Client: My target is a bacterial DUF1249 domain-containing protein.

Its sequence: MLPNILSDYLDRVEQAIQQCSNVYVERYEEEILTSKRANLRIRLRFNQTYLLEINEAIVVADNQLEFLDYRYHFQNEQNQLIFRYDSTPHFPNLPNFPYHKHLPDDVIASDKPEITQVLREAIEVLR

My starting 68-residue minibinder: EPRSVNLAVDPRDPEAVEALAERLFERGFSRRDAREFLERFLELAGLPIAGLRLTARLDPRGRAARRR

Backbone model:
Amino acid sequence: MLPNILSDYLDRVEQAIQQCSNVYVERYEEEILTSKRANLRIRLRFNQTYLLEINEAIVVADNQLEFLDYRYHFQNEQNQLIFRYDSTPHFPNLPNFPYHKHLPDDVIASDKPEITQVLREAIEVLR
Amino acid sequence: EPRSVNLAVDPRDPEAVEALAERLFERGFSRRDAREFLERFLELAGLPIAGLRLTARLDPRGRAARRR
């Protein structure tokens, strides 16, 4: 059995996505790696064109969630980047390494956003 | 006590277990309830939960995508 803190988190992600309008879910994968580790892989199409990919590697340690890795990638209908948040260690000289946000012409330091914040940011682009 | 679901499913076949999740969604199981069911199903078979995947699509208007 997964710990309740992890199960509750997975429920909250599902609920947040279910509340989005004009979203088609292309992929929704929860993969259990151990009793305390899961991968989450989600692909969403906004207005049948814009793609949001949500990827997280989650572990439960000391009754808390830890995110070993994450990637939230949003692109338009021409597959051009709008924004991406990830924890990949490609930019060791940025403040708050390895946490960063990609824009079409820039990379800046950024803390990990909540998935609800990523969904709202994507929706704001489409307004 | 086992849940009342027709389980002509081999728990050692990962694709069959994954497909069972779709059948649970069709019966109105939430994603959480389906996950817990499958965890218990594997445990009763003496199998680890490692490698369990729930890959059913979600329809934003419902629990799981059953139409396009």

What is the site like?

Consultant: It combines a glutamate-rich strand, running from target Tyr24 to Thr34, with a helix bearing Leu10, Asp11, Glu14 and Gln18, and the nonpolar Met1 and Leu2. All structures and binding effects discussed here are computed predictions, not measurements.

Client: Do methionine in place of Arg32 and lysine in place of Arg35, in the binder's second helix, reduce affinity?

Consultant: The starting design has no reliable placement on the target, so its residues have no assignable contacts. Yes, predicted affinity decreases. This candidate's placement is also uncertain, leaving the loss unexplained.

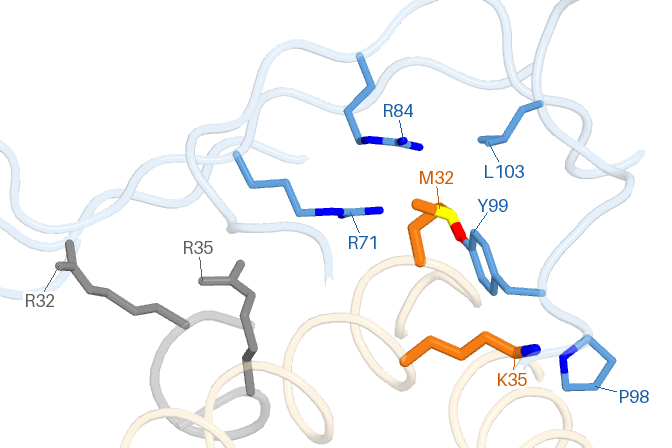
Methionine in place of Arg32 and lysine in place of Arg35, with old side chains gray, new ones orange, and target residues including Arg71, Arg84 and Tyr99 blue. In every panel, a dashed line is a polar contact in that particular model; the discussion ignores those that don't recur across predictions.

Client: Does binding improve with serine in place of Ala56 and isoleucine in place of Leu58, in the binder's first strand, plus alanine in place of loop residue Arg67?

Consultant: No, the prediction is roughly neutral, with no settled binding mode. The starting design remains the current lead.

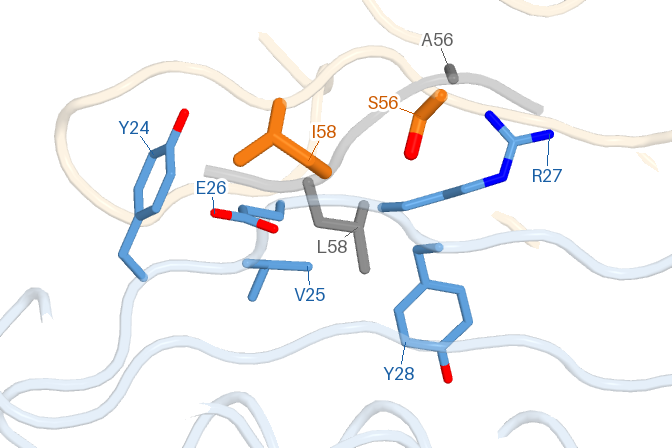
Serine in place of Ala56 and isoleucine in place of Leu58, with target Tyr24 through Tyr28.

Client: Is binding gained or reduced with glutamate in place of Arg31, in the second helix, and lysine in place of Arg53, in the first strand?

Consultant: Reduced, as modelled. There is no dependable interface to show why.

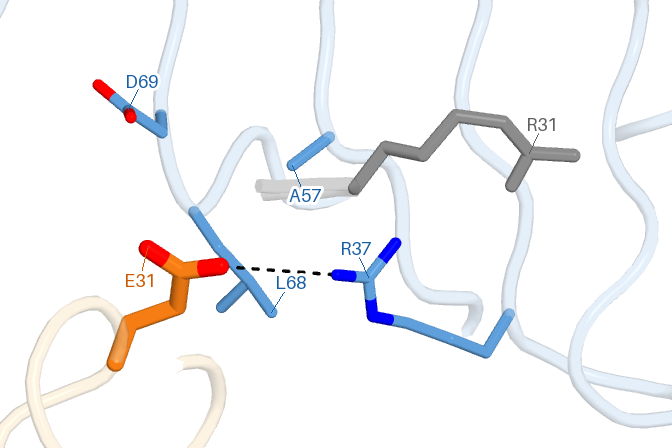
Glutamate in place of Arg31, with target Arg37, Leu68 and Asp69.

Client: Classify the candidate with lysine in place of Arg31, alanine in place of Arg35 and arginine in place of strand residue Leu52.

Consultant: It is predicted to be affinity-reducing. Its position is unresolved, and no single edit can take the blame.

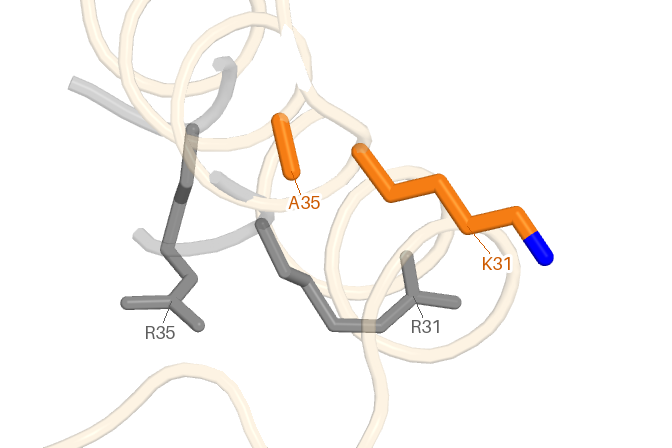
Lysine in place of Arg31 and alanine in place of Arg35, with no target residue nearby.

Client: Tell me what glutamate in place of Arg32, lysine in place of Arg35 and glutamine in place of terminal Arg68 do to affinity.

Consultant: They lower predicted affinity, again without trustworthy contacts to interpret.

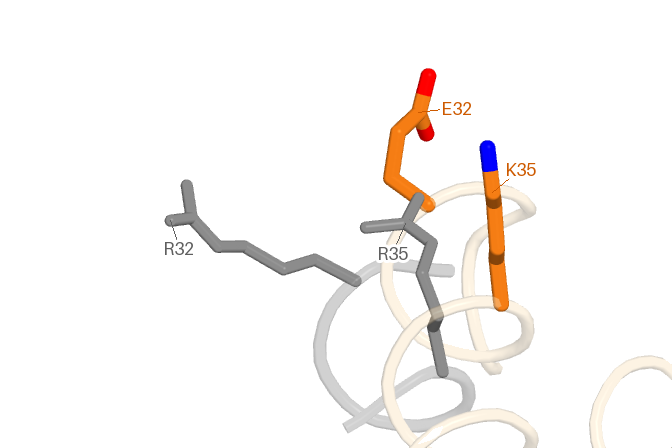
Glutamate in place of Arg32 and lysine in place of Arg35, with no target residue in range.

Client: Do two loop edits, tyrosine in place of Ile49 and methionine in place of Pro60, reduce affinity?

Consultant: No, computed affinity seems steady. The binder still finds no definite position, and neither edit is kept.

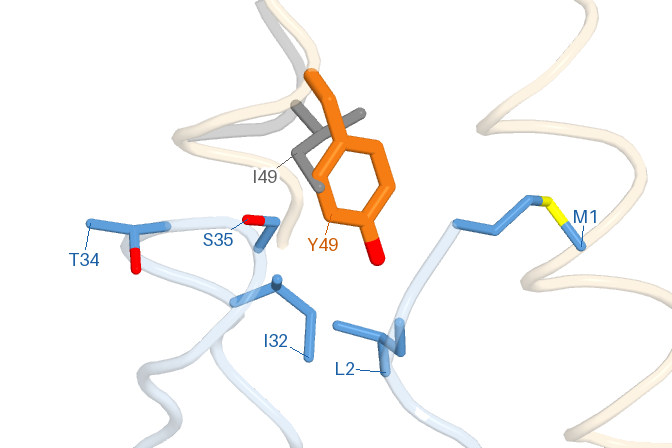
Tyrosine in place of Ile49, with target Met1, Leu2 and Ile32.

Client: Does glutamine in place of the binder's Glu1 improve binding?

Consultant: No, it is expected to be roughly neutral. Removing this terminal side chain's charge leaves the placement uncertain, and the current lead stays.

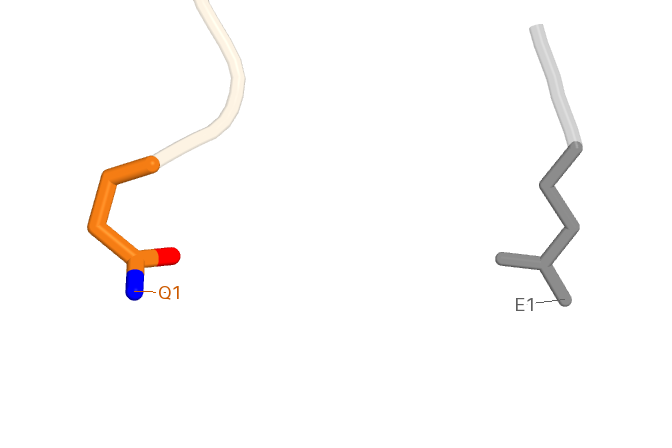
Glutamine in place of Glu1, with no target residue nearby.

Client: Is binding gained or reduced with serine in place of Arg35, leucine in place of Arg53 and phenylalanine in place of Leu58?

Consultant: Predicted binding is reduced. Without a credible complex, the cause stays open.

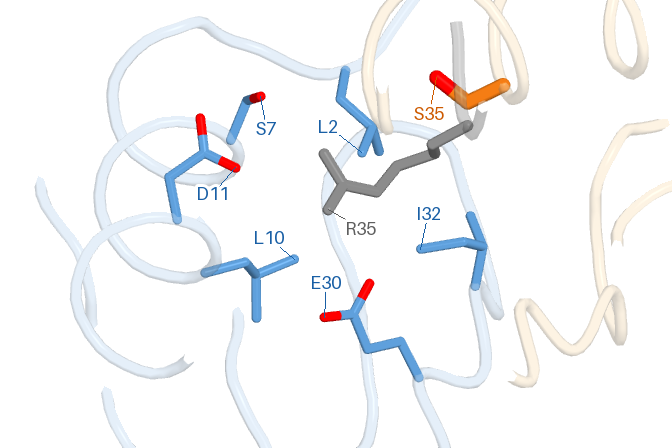
Serine in place of Arg35, with target Leu10, Asp11 and Glu30.

Client: Classify the candidate with glutamate in place of Leu44 in the second helix, isoleucine in place of Leu58, and tyrosine in place of Ala64 in the second strand.

Consultant: It is strongly affinity-enhancing in the prediction and becomes the current lead. The binder now has a defined position, with Ile58 nestled against target Glu14, Gln18, Val25 and Tyr28. Its Glu44 and Tyr64 make no consistent target contact. Isoleucine's branched side chain suits strands and may help here, but it brings no gain in the earlier candidate containing it, so the credit belongs to the combination.

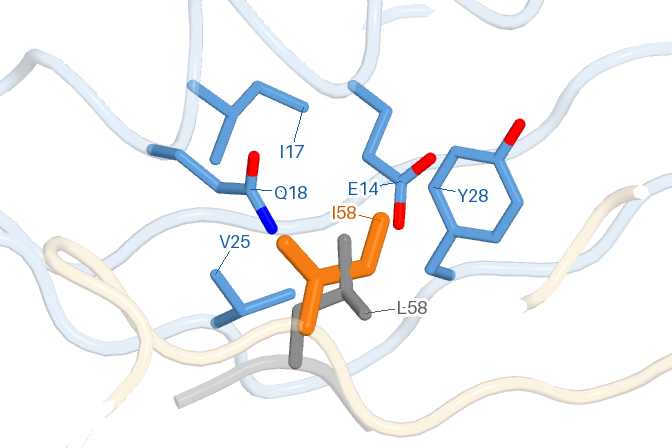
Isoleucine in place of Leu58, with target Glu14, Gln18, Val25 and Tyr28.

Client: Tell me what lysine in place of Arg53, histidine in place of Leu54 and tyrosine in place of Pro60 do to affinity.

Consultant: In the current lead, Arg53 lies against target Glu29 and Glu31, Leu54 pairs its backbone with target Glu30, and Pro60 rests on target Val23 and Val25. The edits lower predicted affinity sharply, and the defined placement is lost. Disturbed pairing between the binder and target strands is a plausible cause.

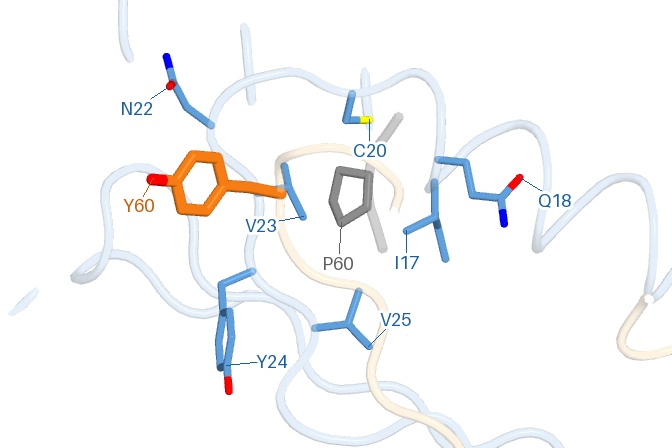
Tyrosine in place of Pro60, with target Val23, Tyr24 and Val25.

Client: Do glutamine in place of Arg31 and serine in place of Ala56 reduce affinity?

Consultant: Arg31 forms salt bridges with target Asp11, Glu14 and Glu30 and touches target Leu10 and Tyr28. Ala56 meets that tyrosine through packing and a backbone hydrogen bond. No, predicted affinity increases, making this the current lead.

Gln31 hydrogen-bonds to the backbone of target Tyr28, and through its own backbone to target Glu14. Ser56 keeps the strand pairing. The binder shifts, moving its Arg32 from target Asn4, Ser7 and Asp8 to Asp11 and Glu14. The shorter glutamine may let the helix seat better.

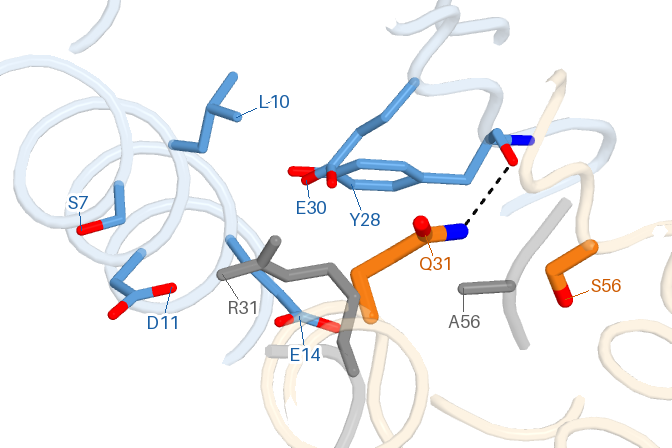
Glutamine in place of Arg31 and serine in place of Ala56, with target Asp11, Glu14, Tyr28 and Glu30.

Client: Does arginine in place of Gln31, on its own, improve binding?

Consultant: Gln31 has those hydrogen bonds and also touches target Glu30. No, modelled binding is far worse. Arginine makes salt bridges with target Glu14 and Glu30, but the backbones of binder residues 31 and 32 lose their bonds to that Glu14. This isolates glutamine's value and suggests that fit matters more here than opposite charge.

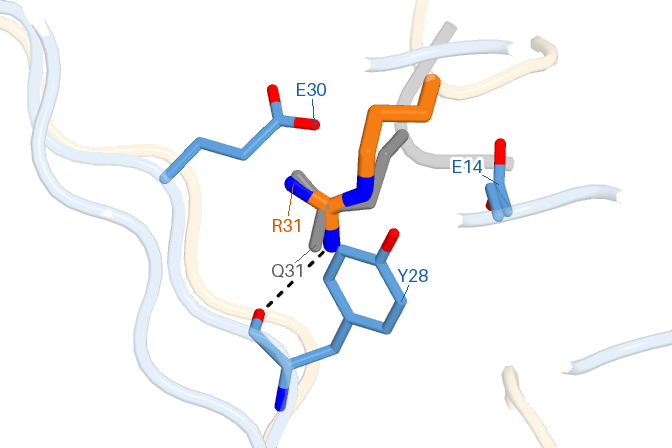
Arginine in place of Gln31, with target Glu14, Tyr28 and Glu30.

Client: Is binding gained or reduced with leucine in place of Thr55 and phenylalanine in place of Tyr64?

Consultant: Strand residue Thr55 touches target Arg27 and hydrogen-bonds to target Glu29. Tyr64 by now hydrogen-bonds to target Glu14 and lies against target Gln18 and Val25. Predicted binding is greatly reduced, and the placement becomes unreliable. Both edits remove a hydroxyl that can bond to glutamate, a likely cause, though their effects cannot be separated.

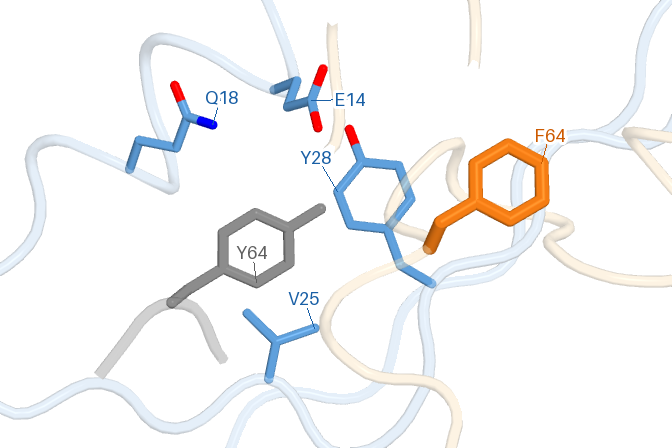
Phenylalanine in place of Tyr64, with target Glu14, Gln18 and Val25.

Client: Classify the candidate with tyrosine in place of Ser30, tryptophan in place of Pro60 and serine in place of Arg68.

Consultant: These binder loop residues only graze the target: Ser30 at Glu14 and Gln18, Pro60 at Tyr24, and Arg68 at Asn22. The candidate is computed to be strongly affinity-reducing. Trp60 presses against target Glu14, Val25 and Tyr28, while the other two make no lasting contact. Its large ring may compete for surface that the binder's Gln31 and Tyr64 already use.

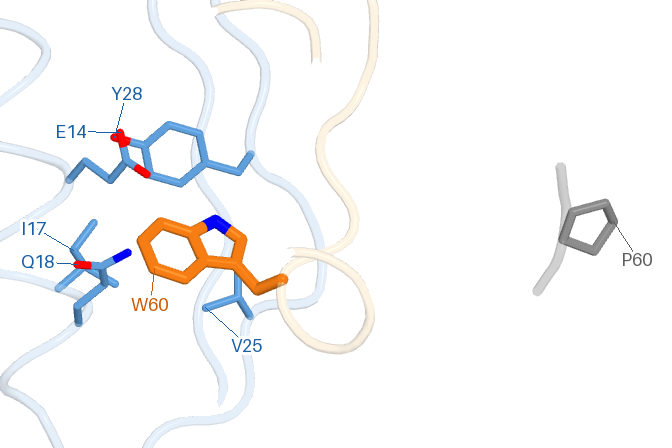
Tryptophan in place of Pro60, with target Glu14, Val25 and Tyr28.

Client: Tell me what serine in place of Arg61 does to affinity.

Consultant: This loop arginine has no stable target contact. The edit raises predicted affinity and joins the current lead. Serine has no stable contact either, so the effect is probably indirect, perhaps letting the adjoining strand settle. Binder Ile58 gains a backbone hydrogen bond with target Val25, while binder Arg57 moves away from the similarly charged target Arg27 and bonds to target Tyr24.

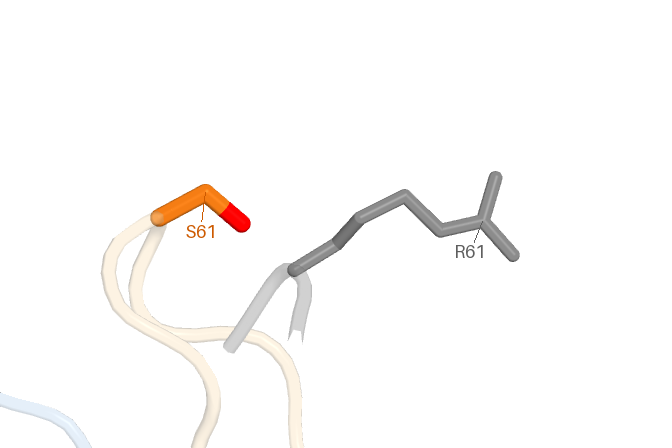
Serine in place of Arg61, with no target residue close enough to show.

Client: Does isoleucine in place of Glu39, in the second helix, reduce affinity?

Consultant: Glu39 touches target Met1 and hydrogen-bonds to the backbone of target Leu2. Yes, predicted affinity falls steeply. Isoleucine contacts that leucine but cannot make the hydrogen bond, which probably anchors the helix. Binder Arg57 also returns toward target Arg27, and Ile58 switches its backbone pairing from target Val25 to Glu26.

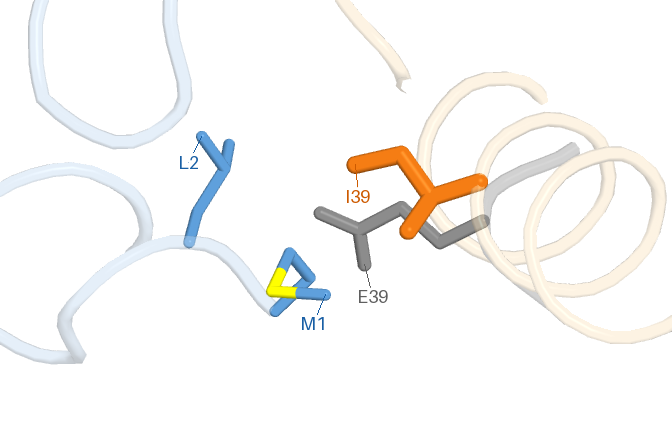
Isoleucine in place of Glu39, with target Met1 and Leu2.

Client: Does binding improve with arginine in place of Gln31, arginine in place of Glu39 and proline in place of Ile58?

Consultant: Gln31 contacts target Glu14 and Tyr28, Glu39 holds the target's amino terminus, and Ile58 pairs with target Val25. No, expected binding is far worse, with no dependable placement. Proline lacks the backbone hydrogen used in strand pairing, and the other edits remove residues that are each costly to replace, so all three may contribute.

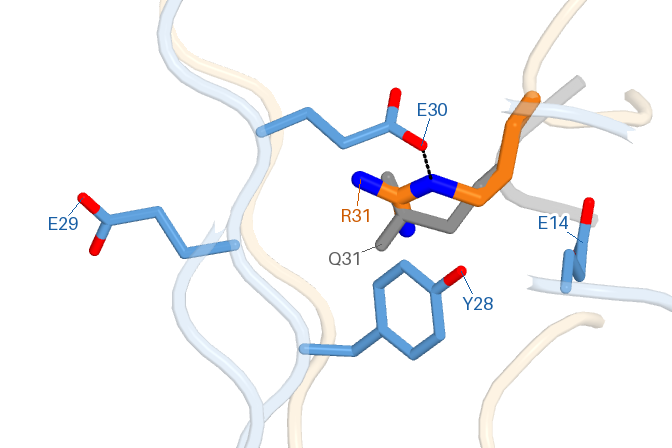
Arginine in place of Gln31, with target Glu14, Tyr28, Glu29 and Glu30.

Client: Which design is best overall?

Consultant: The one carrying Gln31, Glu44, Ser56, Ile58, Ser61 and Tyr64. It is predicted to bind far better than the start, with a confidently modelled interface.

Its sequence: EPRSVNLAVDPRDPEAVEALAERLFERGFSQRDAREFLERFLEEAGLPIAGLRLTSRIDPSGRYARRR

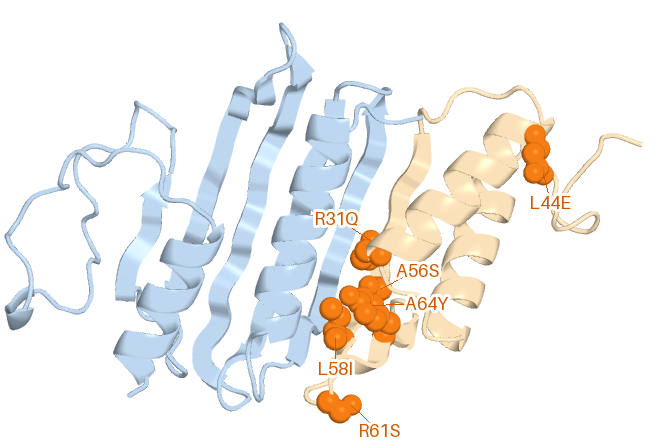
The final complex, with the target pale blue, the binder pale orange and side chains that differ from the start as orange spheres.

Client: What does this target want from a binder?

Consultant: The predictions favor a binder strand, residues 51 to 58, pairing its backbone with target Ile32, Glu30, Tyr28 and Val25. Along it, positive Arg53 bridges target Glu29 and Glu31, Thr55 offers a hydroxyl to that Glu29, and nonpolar Ile58 covers target Val25. Nearby, binder Tyr64 hydrogen-bonds to target Glu14 and Gln18. These side-chain preferences rest on contacts and grouped edits.

Single edits give firmer support for neutral, polar glutamine at binder position 31, hydrogen-bond-accepting glutamate at 39, and serine over arginine at 61. Binder Arg32 and Arg35 supply positive charge beside target Asp11.

The predictions disfavor arginine at 31, despite its salt bridges, and nonpolar isoleucine at 39. More tentatively, they argue against bulky aromatics at 60, proline in the pairing strand, and removing the hydroxyls at 55 and 64.